# Designing a minibinder against a NicS C-terminal domain-containing protein

The target is an HTH-type transcriptional repressor NicS C-terminal domain-containing protein from Actinomycetes.

Target sequence: MTPTRWAAAGIQSPFTRRVPTTSRRTASLLDDVLARGRASGELRGDVDAIDVHMLISSYCVFQVANAATFGFLFGRDMLAPDVRDRHRRILGDIVVGWLSA

Starting binder: DFERLREEFKGMTPRERLRELAQHRYDVTKKSTLRFMELLRELRDNPGDDELAREAVDAWAEIF

The predicted pose of the binder on its target:
Amino acid sequence: MTPTRWAAAGIQSPFTRRVPTTSRRTASLLDDVLARGRASGELRGDVDAIDVHMLISSYCVFQVANAATFGFLFGRDMLAPDVRDRHRRILGDIVVGWLSA
Amino acid sequence: DFERLREEFKGMTPRERLRELAQHRYDVTKKSTLRFMELLRELRDNPGDDELAREAVDAWAEIF
């Protein structure tokens, strides 16, 4: 619903107008990796770059936005370097395990 | 950074590239989310500051 609001009104969205180069290039590389993996049979064919970006963004946003609450409830500092390294490893495992055929 | 990542991809399997790309994206996205939250607090205290608004849009775009 939200993305079509600007298109329906004929207005270029602010995100299309100012998309950073890093995000665009990462999305292009991810498309290439997924396509090659699908062609080789190494990666599943029913997950696209948007699915992966959504997972990673949700994972990061949750950790930052809820760091205080999670720290209070579970005693884990989501912003500590060792916790960041732990979650970085876990995300890698999730993405590879999720997409492997 | 991004060009370094592309160079590291040479000789990697699709699974290895996927892991490296996901972990690189995690690093960038987490930094951008932290900066976005900081900019939101500054905008709350300085509504109408066009520079802060532009910086916030840029940081938000890096999250995705």

All structures here are predicted, and every effect on binding is a computational judgment of the modelled interface, not a measurement.

## The N-terminal half of helix 2

The first candidate, Phe9Tyr + Arg15Lys, is computed to be neutral, so the starting design remains the incumbent. In helix 1, Phe9 rests on target Leu29, whereas Tyr9 makes no consistent contact. In helix 2, Lys15 lies against target Glu42, Val96 and Ser100, but lacks the arginine's salt bridge to Glu42 and its hydrogen bonds to Ser100 and the Glu42 backbone. Those polar links appear dispensable.

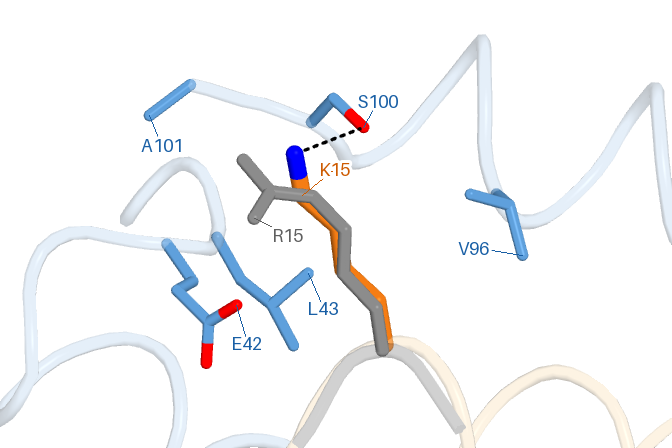
Arg15Lys near target Glu42, Val96 and Ser100, with the old side chain in gray, the new one in orange and target residues in blue. Only one of the repeated predictions is pictured each time, with dashes for its possible hydrogen bonds; the text follows the consensus of the predictions, so the two can differ.

Ala22Leu is computed to be unfavorable. Ala22, in helix 2, sits against target Val95, and leucine reaches Ile56 as well. However, binder Leu18 loses touch with Val95, and binder Gln23 loses its hydrogen bonds to target Arg88. The larger side chain probably crowds a close fit and disturbs its neighbors.

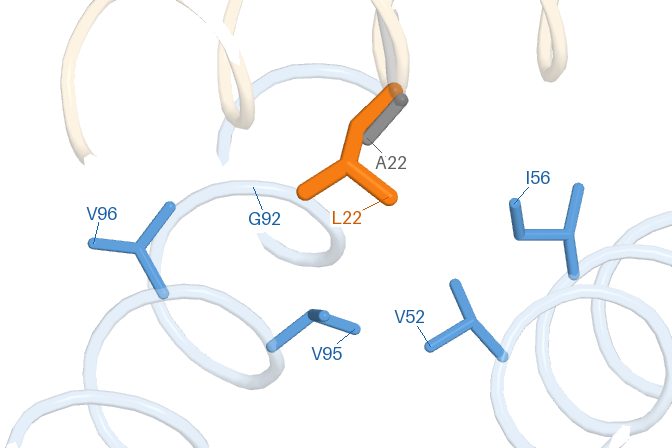
Ala22Leu with target Ile56, Gly92 and Val95.

Pro14Glu + Asp58Glu makes no appreciable computed difference. Pro14, at the start of helix 2, touches target Gly37 and Glu42. Glutamate adds a salt bridge to target Arg36 and a backbone hydrogen bond to Glu42, but also brings its negative charge near Glu42, so attraction and repulsion may cancel. Position 58, in helix 3, has no persistent target contact with either side chain.

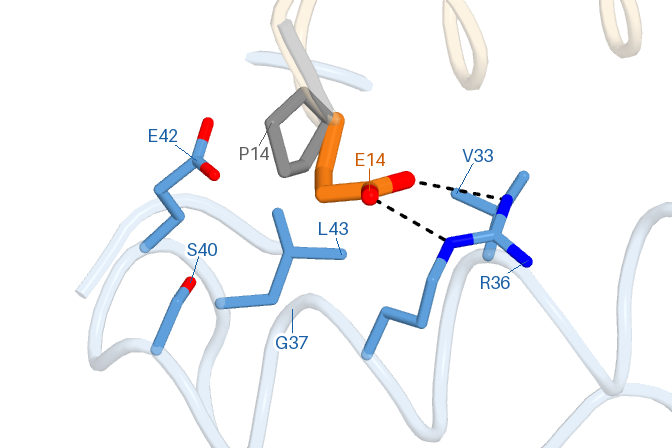
Pro14Glu beside target Arg36, Gly37 and Glu42.

## The nonpolar surface around target Leu29 and Leu30

Phe2Ile + Arg25Met is computed to be favorable and becomes the incumbent. In helix 1, Phe2 touches target Arg25 and Leu29, while Ile2 touches Arg25 and Thr26, and binder Arg6 now meets Leu29. In helix 2, the binder's Arg25 contacts only target Ile56, but Met25 fits among Thr26, Leu30, His53 and Ile56. A flexible, uncharged chain plausibly suits this largely nonpolar site better than a charged one, though the two mutations are not tested apart.

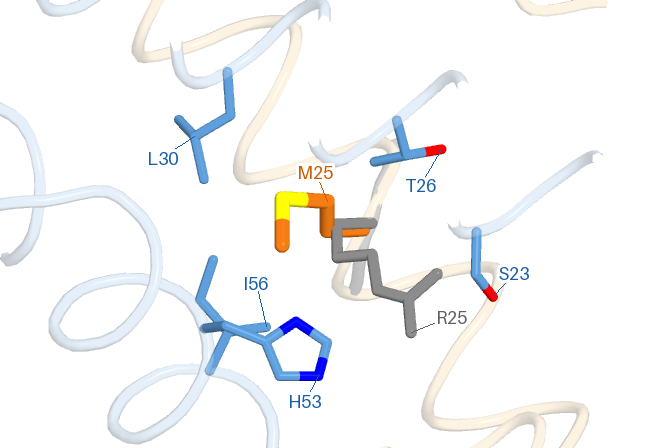
Binder Arg25Met among target Thr26, Leu30, His53 and Ile56.

Glu3Ala comes out neutral in the prediction. Glu3, in helix 1, only grazes target Arg25, and alanine has no regular partner. Opposite charges so loosely associated seem to contribute little.

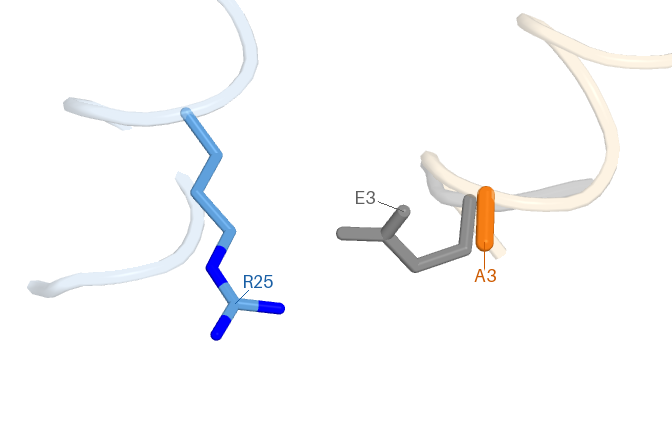
Glu3Ala near target Arg25.

Phe9Tyr + Leu18Asn is computed to be strongly unfavorable. Tyr9 keeps the phenylalanine's contact with target Leu29 but not with Val33. Leu18, in helix 2, nestles against target Leu43, Val95 and Leu99, which asparagine hardly reaches, and binder Arg15 loses its packing and backbone hydrogen bond with target Glu42. Since Tyr9 is tolerated in the first candidate, the likelier cause is a polar amide in a hydrophobic pocket, although Leu18Asn is not tried alone.

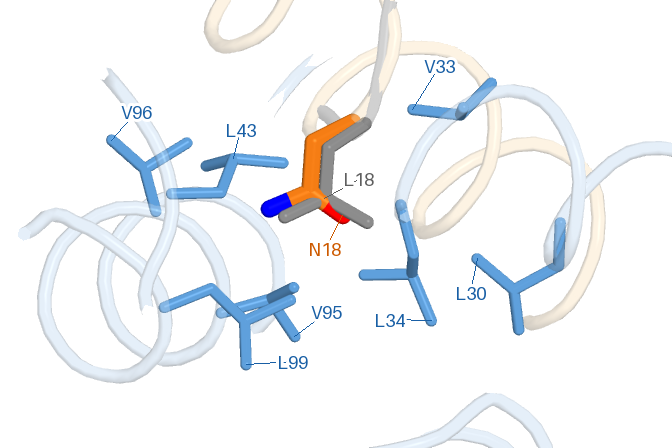
Leu18Asn facing target Leu43, Val95, Val96 and Leu99.

For Leu21Ala, the computed binding is essentially unchanged. Leu21, in helix 2, covers target Leu29 and Leu30, whereas alanine only brushes them and Val33. Evidently a hydrophobic contact can look substantial and still be expendable. The incumbent keeps leucine.

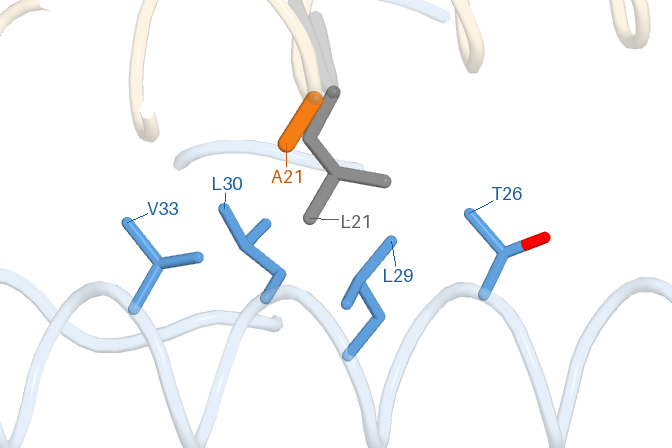
Leu21Ala opposite target Leu29, Leu30 and Val33.

## Helix 2 and its flanking helices

Lys30Val + Ala61Leu is computed to be favorable, and both mutations are carried forward. Val30, in helix 2, preserves the lysine's packing against target Cys60 and Val64 while giving up hydrogen bonds to Gln63 and the Met78 backbone. Binder Tyr26 gains a hydrogen bond to the backbone of target Arg84. In helix 3, position 61 trades a glancing contact with target Arg17 for one with Ser23. Valine may spare the cost of partly burying a charge, but the gain belongs to the pair.

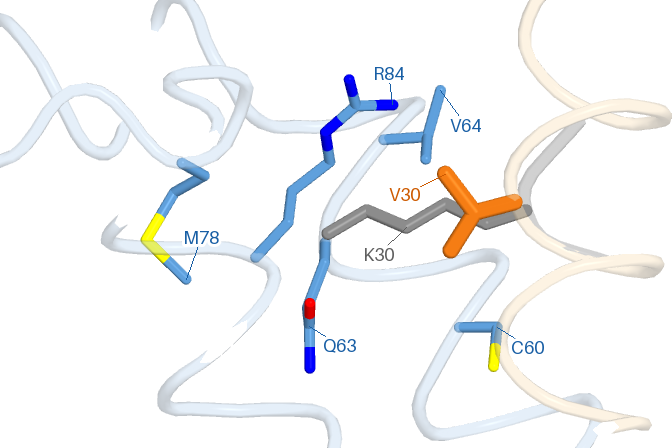
Lys30Val with target Cys60, Gln63, Val64 and Met78.

Arg15Val + Leu21Phe leaves the prediction about level with the incumbent. Val15 retains only target Val96, shedding the arginine's links to Glu42 and Ser100. Phe21 extends beyond target Leu29 and Leu30 to Thr26 and Ile56, while binder Met25 loses His53 and Ile56. The ring may simply take over space from the methionine. Both positions again look tolerant, although opposing effects could be hidden.

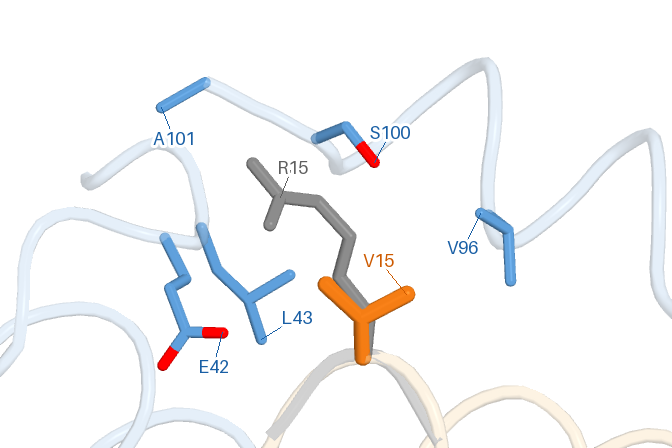
Arg15Val near target Glu42, Val96 and Ser100.

The computed effect of Ile2Phe + Gln23Lys is negligible. Phe2 holds on to target Arg25 and Leu29 but not Thr26. Lys23, in helix 2, still lies along target Arg88, with like charges now close together in place of the glutamine's hydrogen bonds. The contacts do not explain why this costs so little. Tolerance of the returning phenylalanine hints that Met25 matters more in the earlier pair.

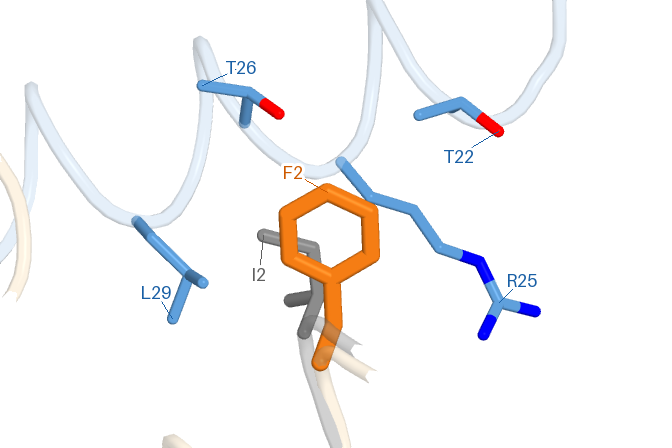
Ile2Phe beside target Arg25, Thr26 and Leu29.

Pro14Ile is computed to be favorable and gives a new incumbent. Both side chains touch target Arg36 and Glu42, but isoleucine exchanges Gly37 for Leu43. It thus plausibly extends the hydrophobic cluster around binder Leu18 without the charge conflict that glutamate brings. Farther away, binder Arg6 gains a hydrogen bond to target Ser28, binder Leu21 meets target Thr26, and the backbones of binder Glu62 and target Thr22 pair up.

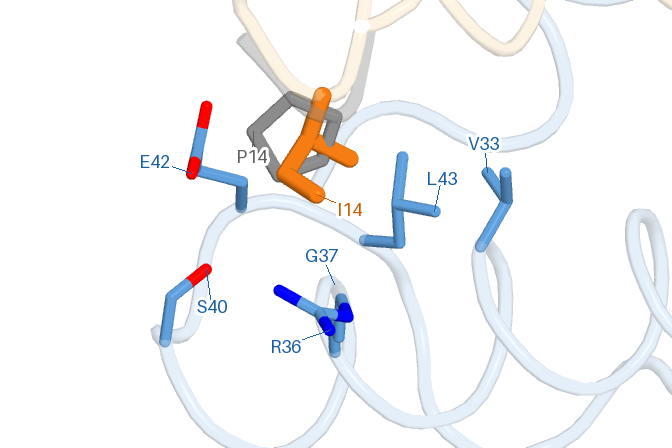
Pro14Ile with target Arg36, Gly37, Glu42 and Leu43.

## The C-terminal half of helix 2, and helix 3

Gln23Asp + Arg54Glu is computed to be unfavorable. Asp23 stays against target Arg88 but loses the glutamine's hydrogen bonds and forms no salt bridge in return. In helix 3, Arg54 rests on target Ile11, whereas Glu54 merely skims target Arg17. Lysine also forfeits the hydrogen bonds at position 23 with no net penalty, so their loss is an incomplete explanation, and either mutation could be responsible.

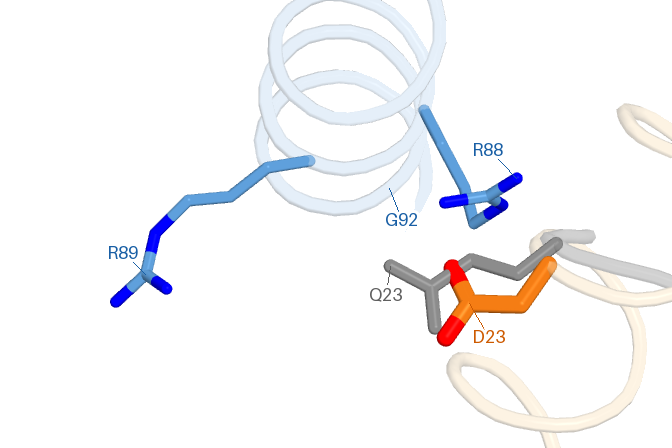
Gln23Asp near target Arg88, Arg89 and Gly92.

With Leu34Ile + Arg54Glu, the computed effect is unfavorable. Ile34, in helix 2, touches target Val64 and Leu79 just as leucine does, although binder Met37 loses target Ala65. Glu54 leaves target Ile11 for a salt bridge with Arg18, and binder Asp58 switches from target Arg17 to Arg18. The new charge pairing does not produce a net gain, and the cost could lie there or in the altered branching at position 34.

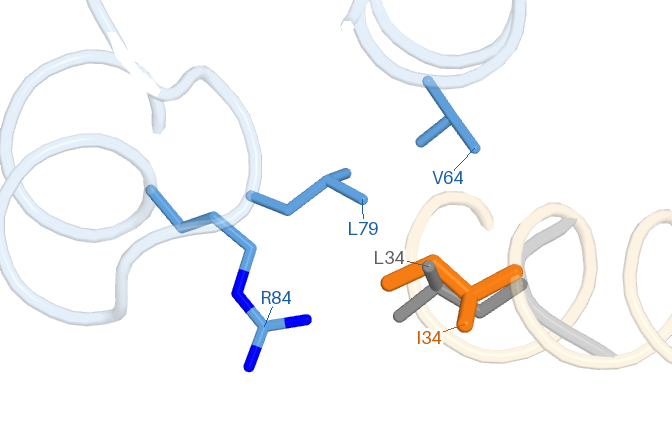
Leu34Ile against target Val64 and Leu79.

Thr29Ile + Arg54Glu is also computed to be unfavorable. Thr29, in helix 2, contacts target Cys60, and isoleucine adds Ser57. Glu54 again gives up target Ile11 and pairs with Arg18. Its presence in these several poorer candidates casts suspicion on it, but it always comes with another mutation.

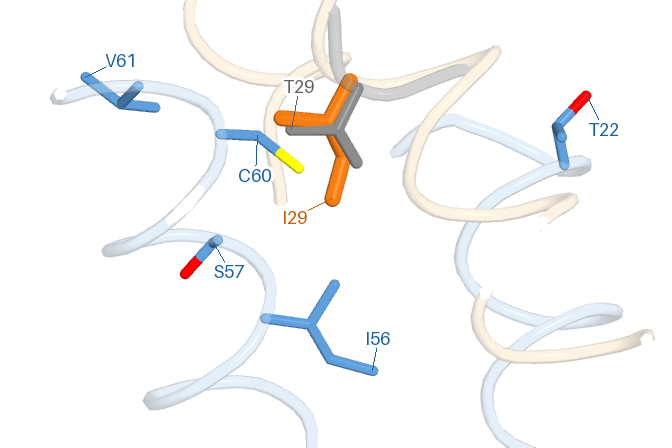
Thr29Ile, from the paired candidate, with target Ser57 and Cys60.

Thr29Ile alone is computed to be unfavorable, so the preceding loss need not involve Glu54. Here isoleucine touches just target Cys60, as threonine does. In helix 3, Leu61 loses target Val19 and Glu62 loses its backbone pairing with target Thr22. The extra bulk or missing hydroxyl may unsettle the fit, but the local contacts give no clear reason.

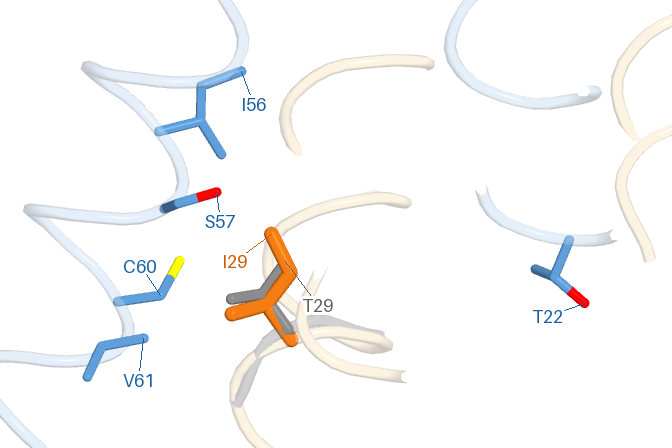
Thr29Ile on its own, near target Ile56, Ser57 and Cys60.

The pair Leu21Asp + Phe64Trp is computed to be unfavorable. Asp21 largely withdraws from the leucine's partners, target Thr26, Leu29 and Leu30. At the binder's C-terminus, Trp64 keeps target Ser57 and adds Val61 and a backbone hydrogen bond to His53, but loses the backbone-to-backbone link with Ser23. Because alanine is tolerated at position 21, a charge beside leucines is a more plausible problem than lost bulk. The tryptophan may contribute too.

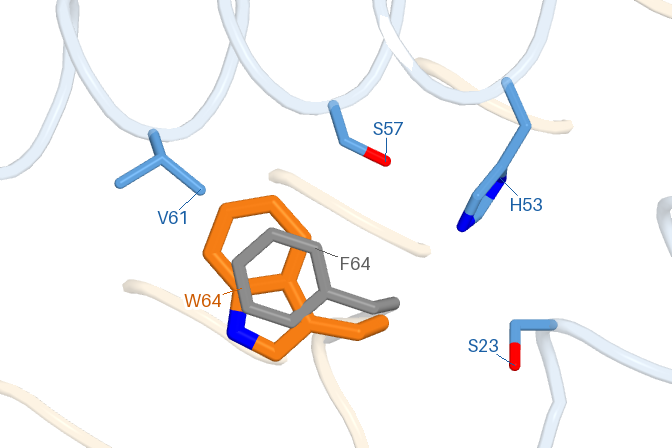
Phe64Trp with target Ser23, His53, Ser57 and Val61.

## The pocket around binder position 26

Tyr26Asn is computed to be unfavorable. The tyrosine, in the middle of helix 2, is surrounded by target Tyr59, Cys60, Arg84, His87, Arg88 and Leu91, and hydrogen-bonds to Gln63 and the Arg84 backbone. Asparagine retains Cys60, Arg88 and Leu91 and hydrogen-bonds to Arg84, but no longer reaches Tyr59, Gln63 or His87. It appears too short to fill the pocket.

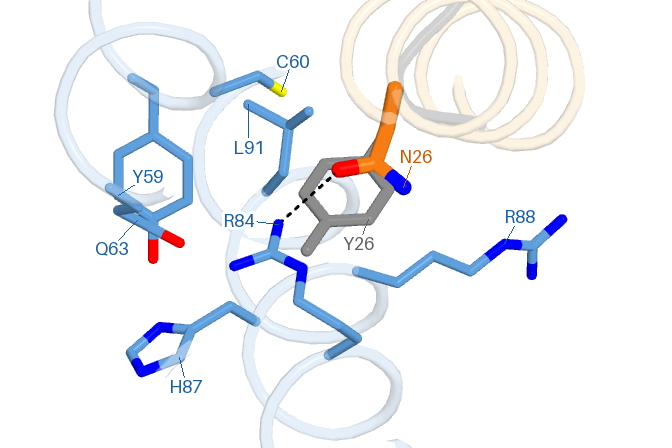
Tyr26Asn among target Tyr59, Cys60, Gln63, Arg84, His87, Arg88 and Leu91.

For Tyr26Phe, too, the computed effect is unfavorable. The ring keeps all the tyrosine's packing partners, but the hydrogen bonds to target Gln63 and the Arg84 backbone disappear. Together with the asparagine result, this suggests that the pocket needs both an aromatic ring and a hydroxyl at its tip.

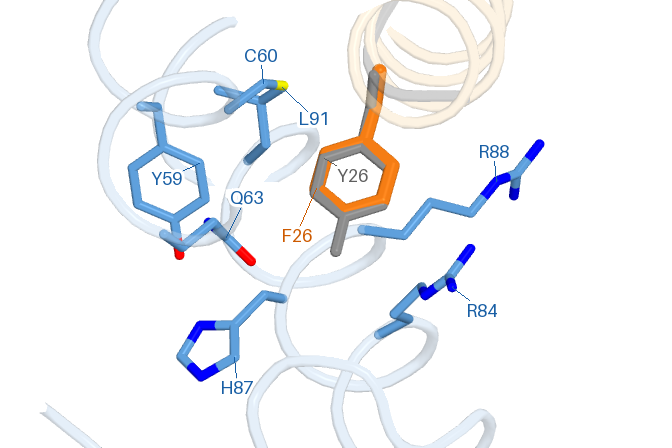
Tyr26Phe with target Tyr59, Gln63, Arg84 and His87.

Tyr26Asn + Glu62Ala is likewise computed to be unfavorable. Asn26 makes the same reduced contacts as before. In helix 3, Glu62 lies against target Val19 and hydrogen-bonds through its backbone to Thr22, whereas Ala62 only grazes Pro20. Asn26 is already detrimental alone, so the alanine's own effect is unresolved. Binder Arg6 loses its hydrogen bond to target Ser28 here, as in every candidate built on this incumbent, so that loss says little about any particular mutation.

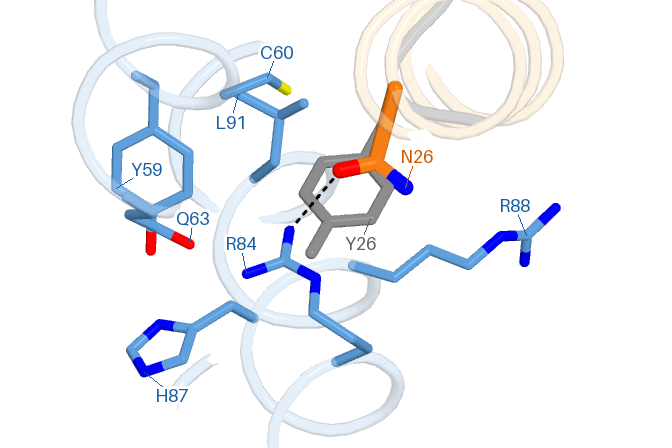
Tyr26Asn, from the paired candidate, with target Cys60, Arg84, Arg88 and Leu91.

## What the target wants from a binder

The best design overall carries Phe2Ile + Pro14Ile + Arg25Met + Lys30Val + Ala61Leu. It is computed to be far more favorable than the starting design, and its interface is predicted with confidence.

Final binder: DIERLREEFKGMTIRERLRELAQHMYDVTVKSTLRFMELLRELRDNPGDDELAREAVDAWLEIF

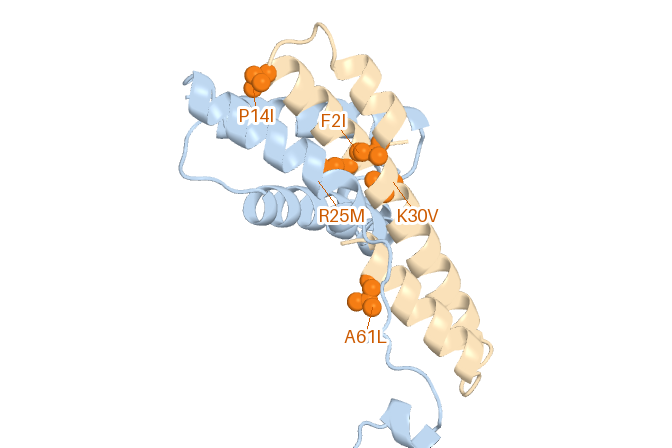
The final complex, with the target in pale blue, the binder in pale orange and side chains that differ from the start as orange spheres.

The predictions favor an interface carried by binder helix 2. Helix 1 covers target Leu29, while helix 3 and the C-terminus engage the target's N-terminal region, partly through backbone hydrogen bonds to Thr22 and Ser23.

On helix 2, the clearest preferences come from single mutations. Position 26 favors tyrosine, with its ring in the pocket and its hydroxyl available to target Gln63 and Arg84. Position 14 favors isoleucine reaching target Leu43, position 22 a small alanine against target Val95, and position 29 threonine over isoleucine beside target Cys60.

Paired mutations point, less directly, to a hydrophobic side chain at position 18, against target Leu43, Val95 and Leu99. They also support uncharged packing residues at position 25, where methionine meets target His53 and Ile56, and at position 30, where valine meets target Cys60 and Val64. Binder positions 3 and 15 look permissive, and position 21 accepts small or large nonpolar residues.

The predictions argue against extra bulk at positions 22 and 29, against losing either the ring or the hydroxyl of Tyr26, and probably against polar or charged groups at positions 18 and 21. Added salt bridges bring no net computed gain in these candidates, and the design improves when nonpolar side chains are matched to the space the target offers.